# Varying a nanobody against the nitrogen regulator NrpRI

The target is the global nitrogen regulator NrpRI from *Methanosarcina mazei*.

Target sequence: MMDPQIERKLIEIMRVIHESDKPIGARAIADELNNRGYDIGERAVRYHLRILDERGFTRKHGYAGRTLTDLGENEMNDALIGDRFGFVISRIEEMAFRTTYNPETDKGDVVVNISYFDKDDFETVIELISYTAHAGYMISPRVRIFEEDSLEMSLPPGKIGIATVCSVTFDGLLLKAGIPVEPAYGGILQIENKKPARFLDLISYSGTSIDPIKIFMNRTPTSVLEVLEKGEGKILANMRQINSSAYEMTGKILKKAEKVGLAGCITLGEIDEYLLGAPVETGKFGAAVVGGINGICALEETGIEIETNPISTMLDYQTMKEI

Starting nanobody, numbered sequentially along the chain: EVQLLESGGGLVQPGGSLRLSCAASGFTFSNYRMHWVRQAPGKGPEWVSGITFTGGYTTYADSVKGRFTISRDNSKNTLYLQMNSLRAEDTAVYYCAARRNYKGPFDHRGQGTLVTVSS

The two are predicted to dock like this:
């Protein structure tokens, strides 16, 4: 198990095979994986299928394709149990670790959220995401658009995908500098006169197996449009805790990130103080970061149907363009 | 005083090309998404193309996709429209328009430049 990317692809291929009620071929597997946000062609799937065959996890049925063996079913189930029952904190830590973006070189991977919408809404999506990012309520003004003919992502007919930078990218930047970041809360943040005022609601990441952002999207609507139009309203934001020994270095890293457009840290707290009403442990300070999907929240407020997978994957930041 | 001044219009044969320019002054150009709108004789206005604040993303009406290219140069406060493979139905007065909000009326609009596509 020397390359985590290879093992991840093997597990995902087995999951697609498991979910099929009949033997399935490499082209169908590739199509399904691309629909799930993987960038993989049929040739690469055939390569991985040979590995699965050699491990005894899959069985060929001639031209009909492959099924999982009993051994393959057991291995896939063990891997999926980890994913299915994994806490949100484990996901954040994994994605923070996988962040390779370097603000000094403007190269490397960032964490993104992926949203899907009807192609007929494209102009409105571009305009509102651009407006929200320009106003400073997203992590970065860079996005990536995936269209129906994308080789990198399979989309249902009539849909377009958009990647927006996720706030976990900050956790990754800090981790690369040796600063561990503790995800403390997801929340609803009140904006007054275009400035952060206080958290209105908080969900602890340690107390949930469901992403607080998903809970808030289903439970309490934001008013991002009101913030954009009037400077008053409610946005999604997260609060992190960081050990006080890293106070000065964290500030320097965040300022450097701001210079390259990663300006989503809206408030950095004082040591040992609550931040905007959110609790902070003794010996630590808080960092409040806007939700990377606030532009998506604004779109939903207009009545546009849009499906979002937060903390979805990694993208090379160089392939993302400012909007 | 806010100004949007279009130029580059004229008479061109079908299949030909033109490049329109729009010089902006009196407002912070980079704070506005920019658009081209056209109005054919006897018809209502038709949105043609749009471009984000930095020029990173562009949108086009179906009638012009693949033939027209919108661009901007924020250092020169100028918006452009490259029009290729022109057709008779492209004949119109072309307006440069600026909008800060994501929808609603344009905040600023120029006086327009006439493009005539005729043999």
């Amino acid at each position: 198990m020397m390359d985590p990317q290879i093992e991840r692809k093997l597990i995902e291929i087995m999951r697609v095979i498991h979910e099929s009620d009949k033997p399935i071929g490499a082209r169908a597997i590739a199509d399904e994986l691309n629909n799930r946000g993987y960038d993989i062609g049929e040739r690469a799937v055939r390569y991985h299928l040979r590995i699965l065959d050699e491990r005894g996890f899959t069985r060929k049925h001639g031209y009909a394709g492959r099924t999982l063996t009993d051994l393959g079913e057991n291995e896939m189930n063990d891997a999926l149990i980890g994913d299915r029952f994994g806490f949100v904190i484990s996901r954040i830590e994994e994605m923070a670790f996988r962040t390779t973006y370097n603000p000094e070189t403007d190269k490397g991977d960032v964490v993104v959220n992926i949203s899907y919408f009807d192609k007929d809404d494209f102009e409105t999506v571009i305009e509102l995401i651009s407006y929200t990012a320009h106003a400073g309520y997203m992590i970065s003004p860079r996005v990536r658009i995936f269209e129906e003919d994308s080789l990198e992502m399979s989309l249902p007919p009539g849909k377009i995908g958009i990647a927006t930078v996720c706030s976990v990218t900050f956790d990754g930047l800090l981790l690369k500098a040796g600063i561990p970041v503790e995800p403390a809360y997801g929340g609803i943040l009140q904006i007054e006169n275009k400035k952060p005022a206080r958290f209105l609601d908080l969900i602890s990441y340690s107390g949930t197996s469901i992403d607080p952002i998903k809970i808030f999207m289903n439970r309490t609507p934001t008013s991002v449009l009101e913030v954009l139009e009037k400077g008053e309203g409610k946005i999604l934001a997260n609060m992190r805790q960081i050990n006080s020994s890293a106070y000065e270095m964290t500030g320097k890293i965040l300022k450097k990130a701001e210079k390259v457009g990663l300006a989503g840290c809206i408030t950095l707290g004082e040591i040992d103080e609550y931040l905007l009403g959110a609790p902070v442990e003794t010996g630590k300070f808080g960092a409040a970061v806007v939700g990377g999907i606030n532009g998506i929240c604004a779109l939903e407020e207009t009545g546009i149907e849009i499906e979002t997978n937060p903390i979805s994957t990694m993208l090379d930041y160089q392939t993302m363009k400012e909007i | 005083e806010v100004q949007l001044l279009e130029s580059g219009g004229g008479l061109v044969q079908p299949g030909g090309s033109l490049r329109l320019s729009c010089a902006a002054s009196g407002f912070t150009f980079s704070n506005y998404r920019m658009h081209w709108v056209r109005q054919a004789p006897g018809k209502g206005p038709e949105w043609v193309s749009g471009i984000t604040f930095t020029g990173g993303y562009t949108t086009y009406a179906d009638s012009v996709k693949g033939r027209f290219t919108i661009s901007r140069d924020n250092s020169k406060n100028t918006l452009y429209l490259q029009m290729n493979s022109l057709r008779a139905e492209d004949t119109a007065v072309y307006y440069c328009a600026a909008r800060r909000n994501y929808k609603g009326p344009f905040d600023h609009r120029g006086q327009g430049t006439l493009v005539t596509v005729s043999s």

Every structure and binding outcome here is computed, and none is measured.

## Step 1: Y102R

Q: What is the expected effect of Y102R, in CDR3, on binding by the starting design?

A: Binding is likely impaired. Neither version can be placed on the target reliably, so no contacts explain why a charged arginine fares worse than the aromatic tyrosine. The starting design remains the template, the best design so far, on which the next mutation is made.

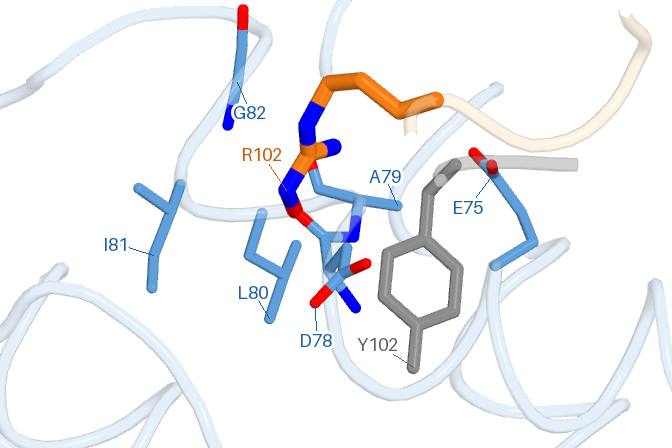
Y102R, with the old binder laid onto the new pose, showing the old side chain in gray, the new one in orange and target residues including E75, D78 and L80 in blue. Dashes in these pictures mark polar contacts in a single prediction; the discussion ignores those that don't recur across predictions.

## Step 2: R100Y/N101G

Q: Imagine a binder that differs from the template only by R100Y/N101G in CDR3. How would its affinity compare?

A: Its predicted affinity is far higher, and it now adopts a well-defined pose. Y100 lies against the target's helical residues Y131 and H134, while G101 only grazes Y131. A tyrosine plausibly suits those rings, and glycine may help the loop bend, but neither mutation can be credited alone. Both enter the template.

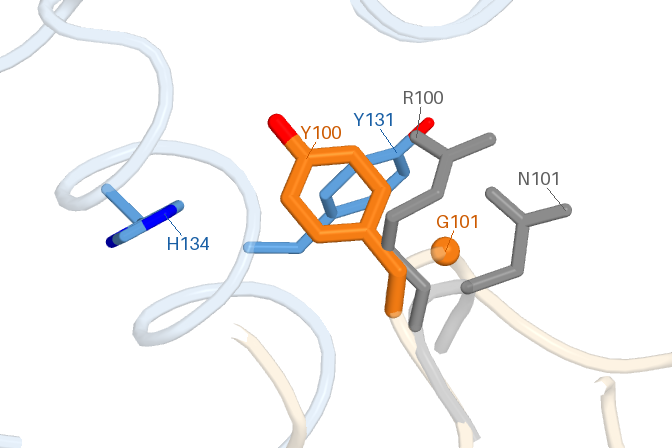
R100Y/N101G with target residues Y131 and H134.

## Step 3: Y102M

Q: Would the Y102M variant be expected to bind less well than the template?

A: Yes, it is predicted to bind far less well. The template's Y102 nestles against target T124, L128, Y131 and T302, whereas with methionine the binder's placement becomes uncertain. Methionine is hydrophobic but flexible, so this patch may need a broad, rigid ring. The mutation is dropped.

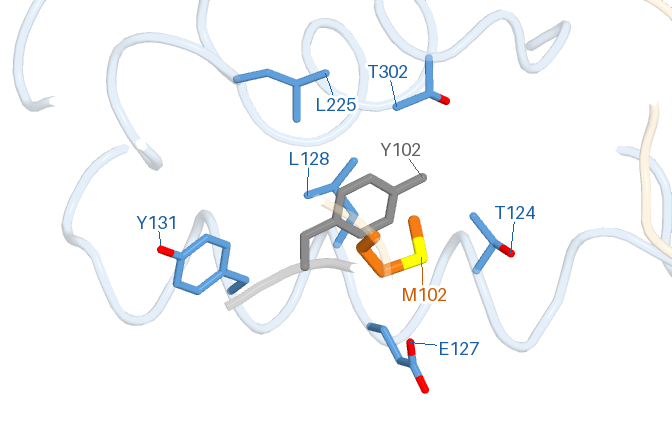
Y102M with target residues including T124, L128, Y131 and T302.

## Step 4: Y102W

Q: Does Y102W leave predicted binding intact?

A: Yes, and it improves the prediction. W102 keeps the tyrosine's contacts with target T124, L128, Y131 and T302, and extends to E127 and L225. The binder's R33 also comes to rest against target Y131. The larger indole probably covers this partly hydrophobic patch more fully. Y102W joins the template.

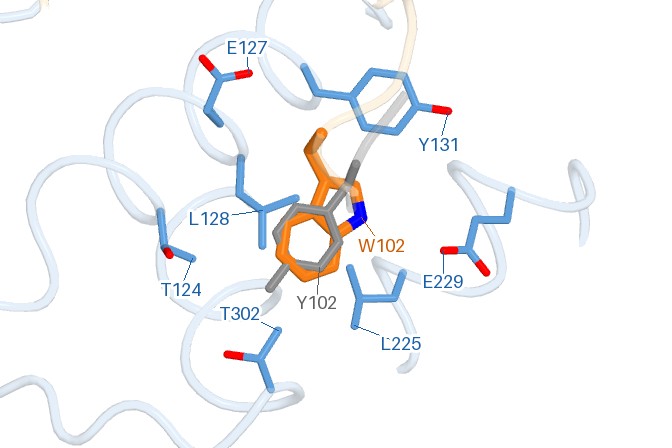
Y102W with target residues including E127, L128, Y131 and L225.

## Step 5: R33N

Q: What binding outcome is expected for R33N, in CDR1, relative to the template?

A: Binding is likely to be severely impaired. R33 forms a salt bridge with target E127, hydrogen-bonds to S130, and leans on S130 and Y131. With asparagine, no dependable pose emerges. This short, neutral side chain presumably lacks both the reach and the charge to take over. R33 stays.

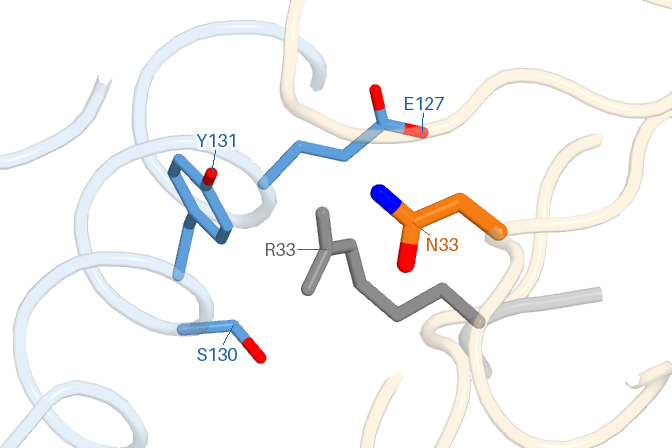
R33N with target residues E127, S130 and Y131.

## Step 6: T59F

Q: Suppose the only change is T59F, in CDR2. How would affinity compare with the template's?

A: Computed affinity is far lower. T59 sits against F122, E123 and I126 on the target helix, and the phenylalanine variant has no trustworthy placement. An aromatic ring might seem suited to F122 and I126, and with no new contacts to inspect, the cause of the loss is unclear. The template is unchanged.

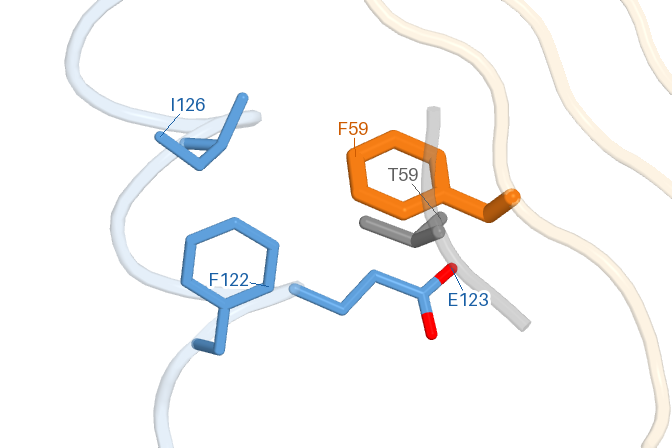
T59F with target residues F122, E123 and I126.

## Step 7: T59W

Q: Is the T59W variant predicted to bind less well than the template?

A: No, it is predicted to bind better. W59 retains the threonine's contacts with target F122, E123 and I126 and adds E127. Elsewhere, binder R33 loses contact with target Y131, and binder W47 with target E123. The indole may lie especially well along the helix, though the phenylalanine result suggests that an aromatic ring alone is not enough. T59W is carried forward.

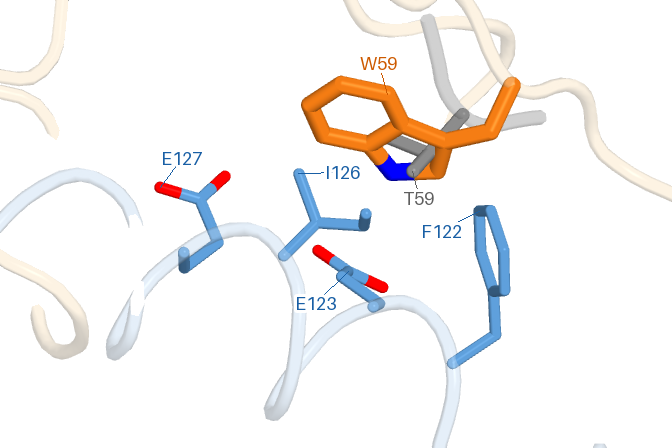
T59W with target residues F122, E123, I126 and E127.

## Step 8: F53W

Q: Does F53W, in CDR2, leave modelled binding intact?

A: Yes, modelled binding is essentially untouched. F53 rests on target H134. Tryptophan keeps that contact, reaches target P141 and hydrogen-bonds to E322, while the binder's N31 also settles against H134. These additions bring no clear benefit, a reminder that more contacts need not make a better design. The template keeps F53.

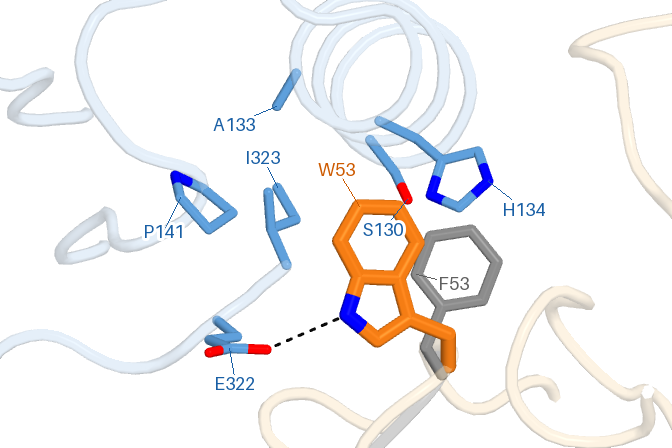
F53W with target residues including H134, P141 and E322.

## Step 9: R33K

Q: How is R33K expected to affect binding relative to the template?

A: Binding is likely much weaker. Lysine preserves the salt bridge to target E127 and hydrogen-bonds to its backbone, but gives up arginine's packing against E127 and S130 and the hydrogen bond to S130. Binder H35 loses its hydrogen bond to target E127, and W59 its contact with target F122.

In return, binder N31 hydrogen-bonds to target H134, and binder T52 and F53 meet target S130. Positive charge alone appears insufficient, and arginine's flat, branched tip may fit this site better. R33 is retained.

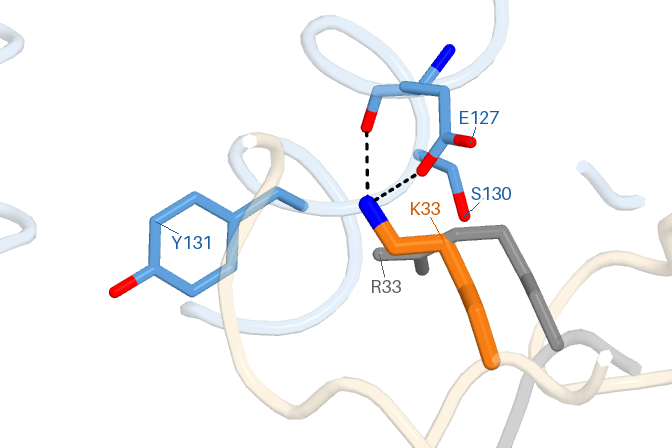
R33K with target residues E127, S130 and Y131.

## Step 10: W102F

Q: Picture the template with only W102F changed. How would its affinity compare?

A: Predicted affinity is far lower. F102 still touches target T124, L128, Y131 and T302, but falls short of E127 and L225. Binder R33 also loses its salt bridge to E127, although binder N31 gains contact with target H134, including a hydrogen bond, and F53 with target S130. The smaller ring probably leaves part of the patch uncovered. W102 stays.

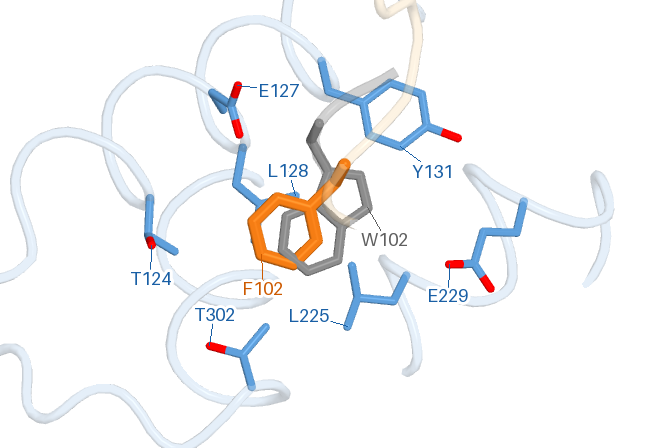
W102F with target residues including E127, L128, Y131 and L225.

## Step 11: F53Y

Q: Would the F53Y variant be expected to bind less well than the template?

A: No, it is expected to bind better. Y53 keeps the contact with target H134 and adds S130. Binder N31 gains a hydrogen bond to H134, while R33 gives up both its packing and its hydrogen bond with S130. Tyrosine's polar edge may suit this spot, but it forms no hydrogen bond to the target, so its advantage over phenylalanine and tryptophan is only partly explained. F53Y enters the template.

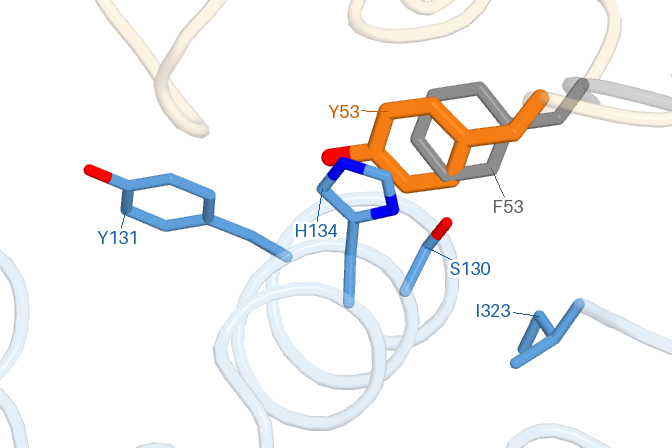
F53Y with target residues S130, Y131, H134 and I323.

## Step 12: T54Y

Q: Does T54Y, in CDR2, leave predicted binding intact?

A: Yes, the prediction is about the same. T54 hydrogen-bonds to E322 in the target's C-terminal tail, which tyrosine merely brushes. Binder R33 regains contact with target S130, and W59 loses touch with target E123. The threonine's hydrogen bond seems to be worth little, perhaps because water can satisfy the glutamate instead. T54Y is not adopted.

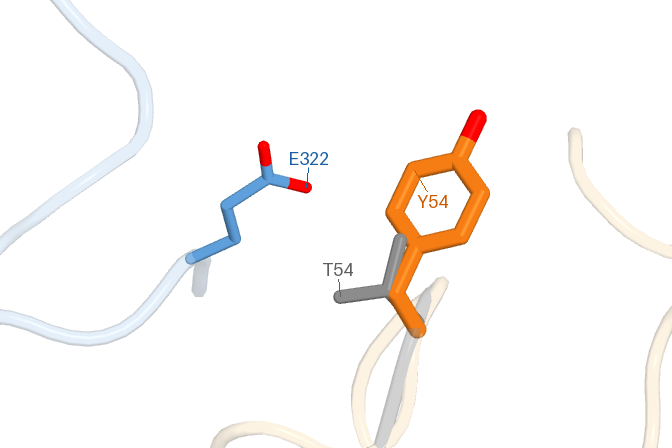
T54Y with target residue E322.

## Step 13: G101Y

Q: What is the expected outcome of G101Y, in CDR3?

A: Binding is likely comparable to the template's. G101 makes only glancing contact with target E127 and Y131, whereas tyrosine lies against Y131. The position apparently has room for a ring and does not strictly need glycine's flexibility, yet the added packing brings no clear gain. G101 remains.

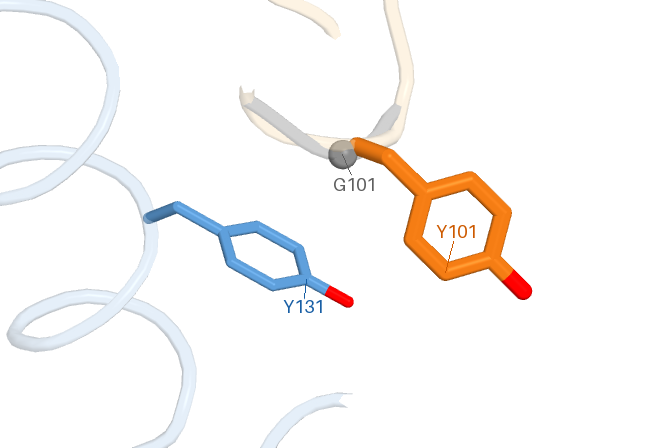
G101Y with target residue Y131.

## Step 14: Y57H

Q: Imagine a version that differs from the template only by Y57H, in CDR2. How would its affinity compare?

A: Its modelled affinity is far lower. Y57 hydrogen-bonds to the backbone of target V143 and fits among V143, I145, K321, E322 and I323. With histidine, the binder can no longer be positioned with confidence. The smaller, more polar ring probably cannot both fill that space and reach the backbone. Y57 is kept.

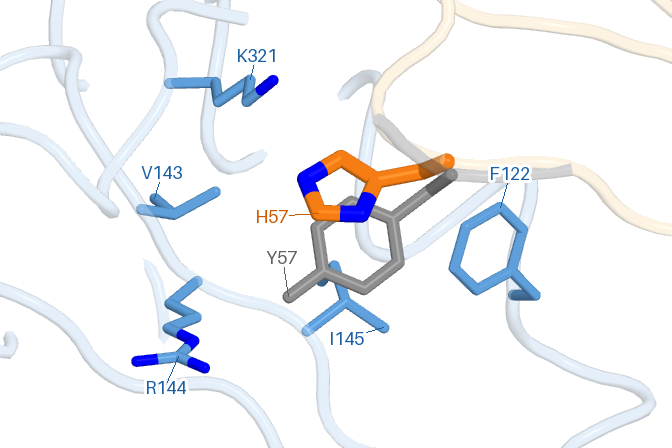
Y57H, with the old binder laid onto the new pose, beside target residues including V143, I145 and K321.

## Step 15: N31V

Q: Is the variant with N31V, in CDR1, predicted to bind less well than the template?

A: Yes, predicted binding is weaker. N31 hydrogen-bonds to target H134, while valine makes no lasting contact. Binder W59 also slips away from target E123 and E127. Binder R33 recovers its packing and hydrogen bond with target S130, and R99 gains a salt bridge to target E123, but these apparently do not offset the losses. N31 stays.

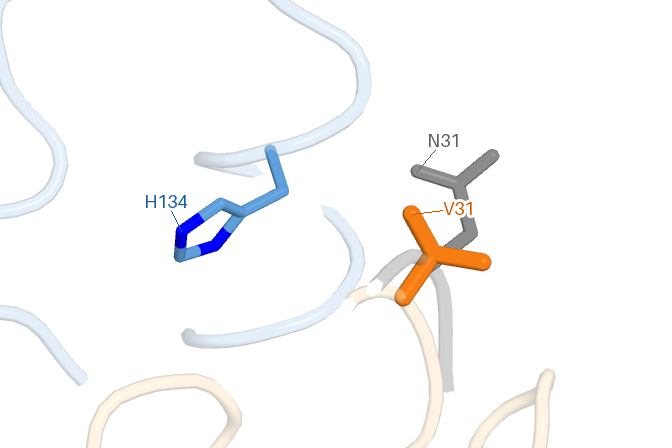
N31V with target residue H134.

## What the target wants from a binder

The best design in the series comes from step 11. It carries F53Y/T59W/R100Y/N101G/Y102W and is predicted to bind far better than the start, with a confidently modelled interface.

Final sequence: EVQLLESGGGLVQPGGSLRLSCAASGFTFSNYRMHWVRQAPGKGPEWVSGITYTGGYTWYADSVKGRFTISRDNSKNTLYLQMNSLRAEDTAVYYCAARYGWKGPFDHRGQGTLVTVSS

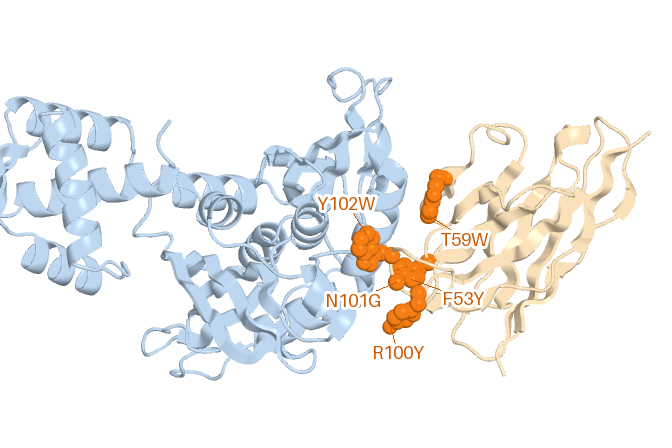
The whole final complex, with the target in pale blue, the binder in pale orange and the side chains that differ from the start as orange spheres.

The predictions favor a binder that lays aromatic side chains along the target helix from F122 to H134. Tryptophan does best of the residues tried at binder position 59, against target F122 and I126, and at position 102, against target L128, Y131 and L225. Tyrosine is preferred at position 53, beside target S130 and H134. Binder Y100 also covers target Y131, though its benefit is seen only together with N101G.

Polar contacts complete the modelled interface. Target E127 takes salt bridges from binder R33 and R99 and a hydrogen bond from H35. Of these, only position 33 is varied, and it strongly favors arginine. Binder N31 offers target H134 a hydrogen bond, and Y57 anchors a neighboring patch formed by target V143, I145 and the C-terminal tail.

The predictions argue against methionine or arginine at binder position 102, asparagine at 33 and valine at 31. They also penalize the seemingly conservative R33K, W102F and Y57H, and phenylalanine is no substitute for tryptophan at 59. Extra bulk from F53W, T54Y or G101Y is tolerated without clear benefit, so the favored design depends on the particular side chain at each position more than on size alone.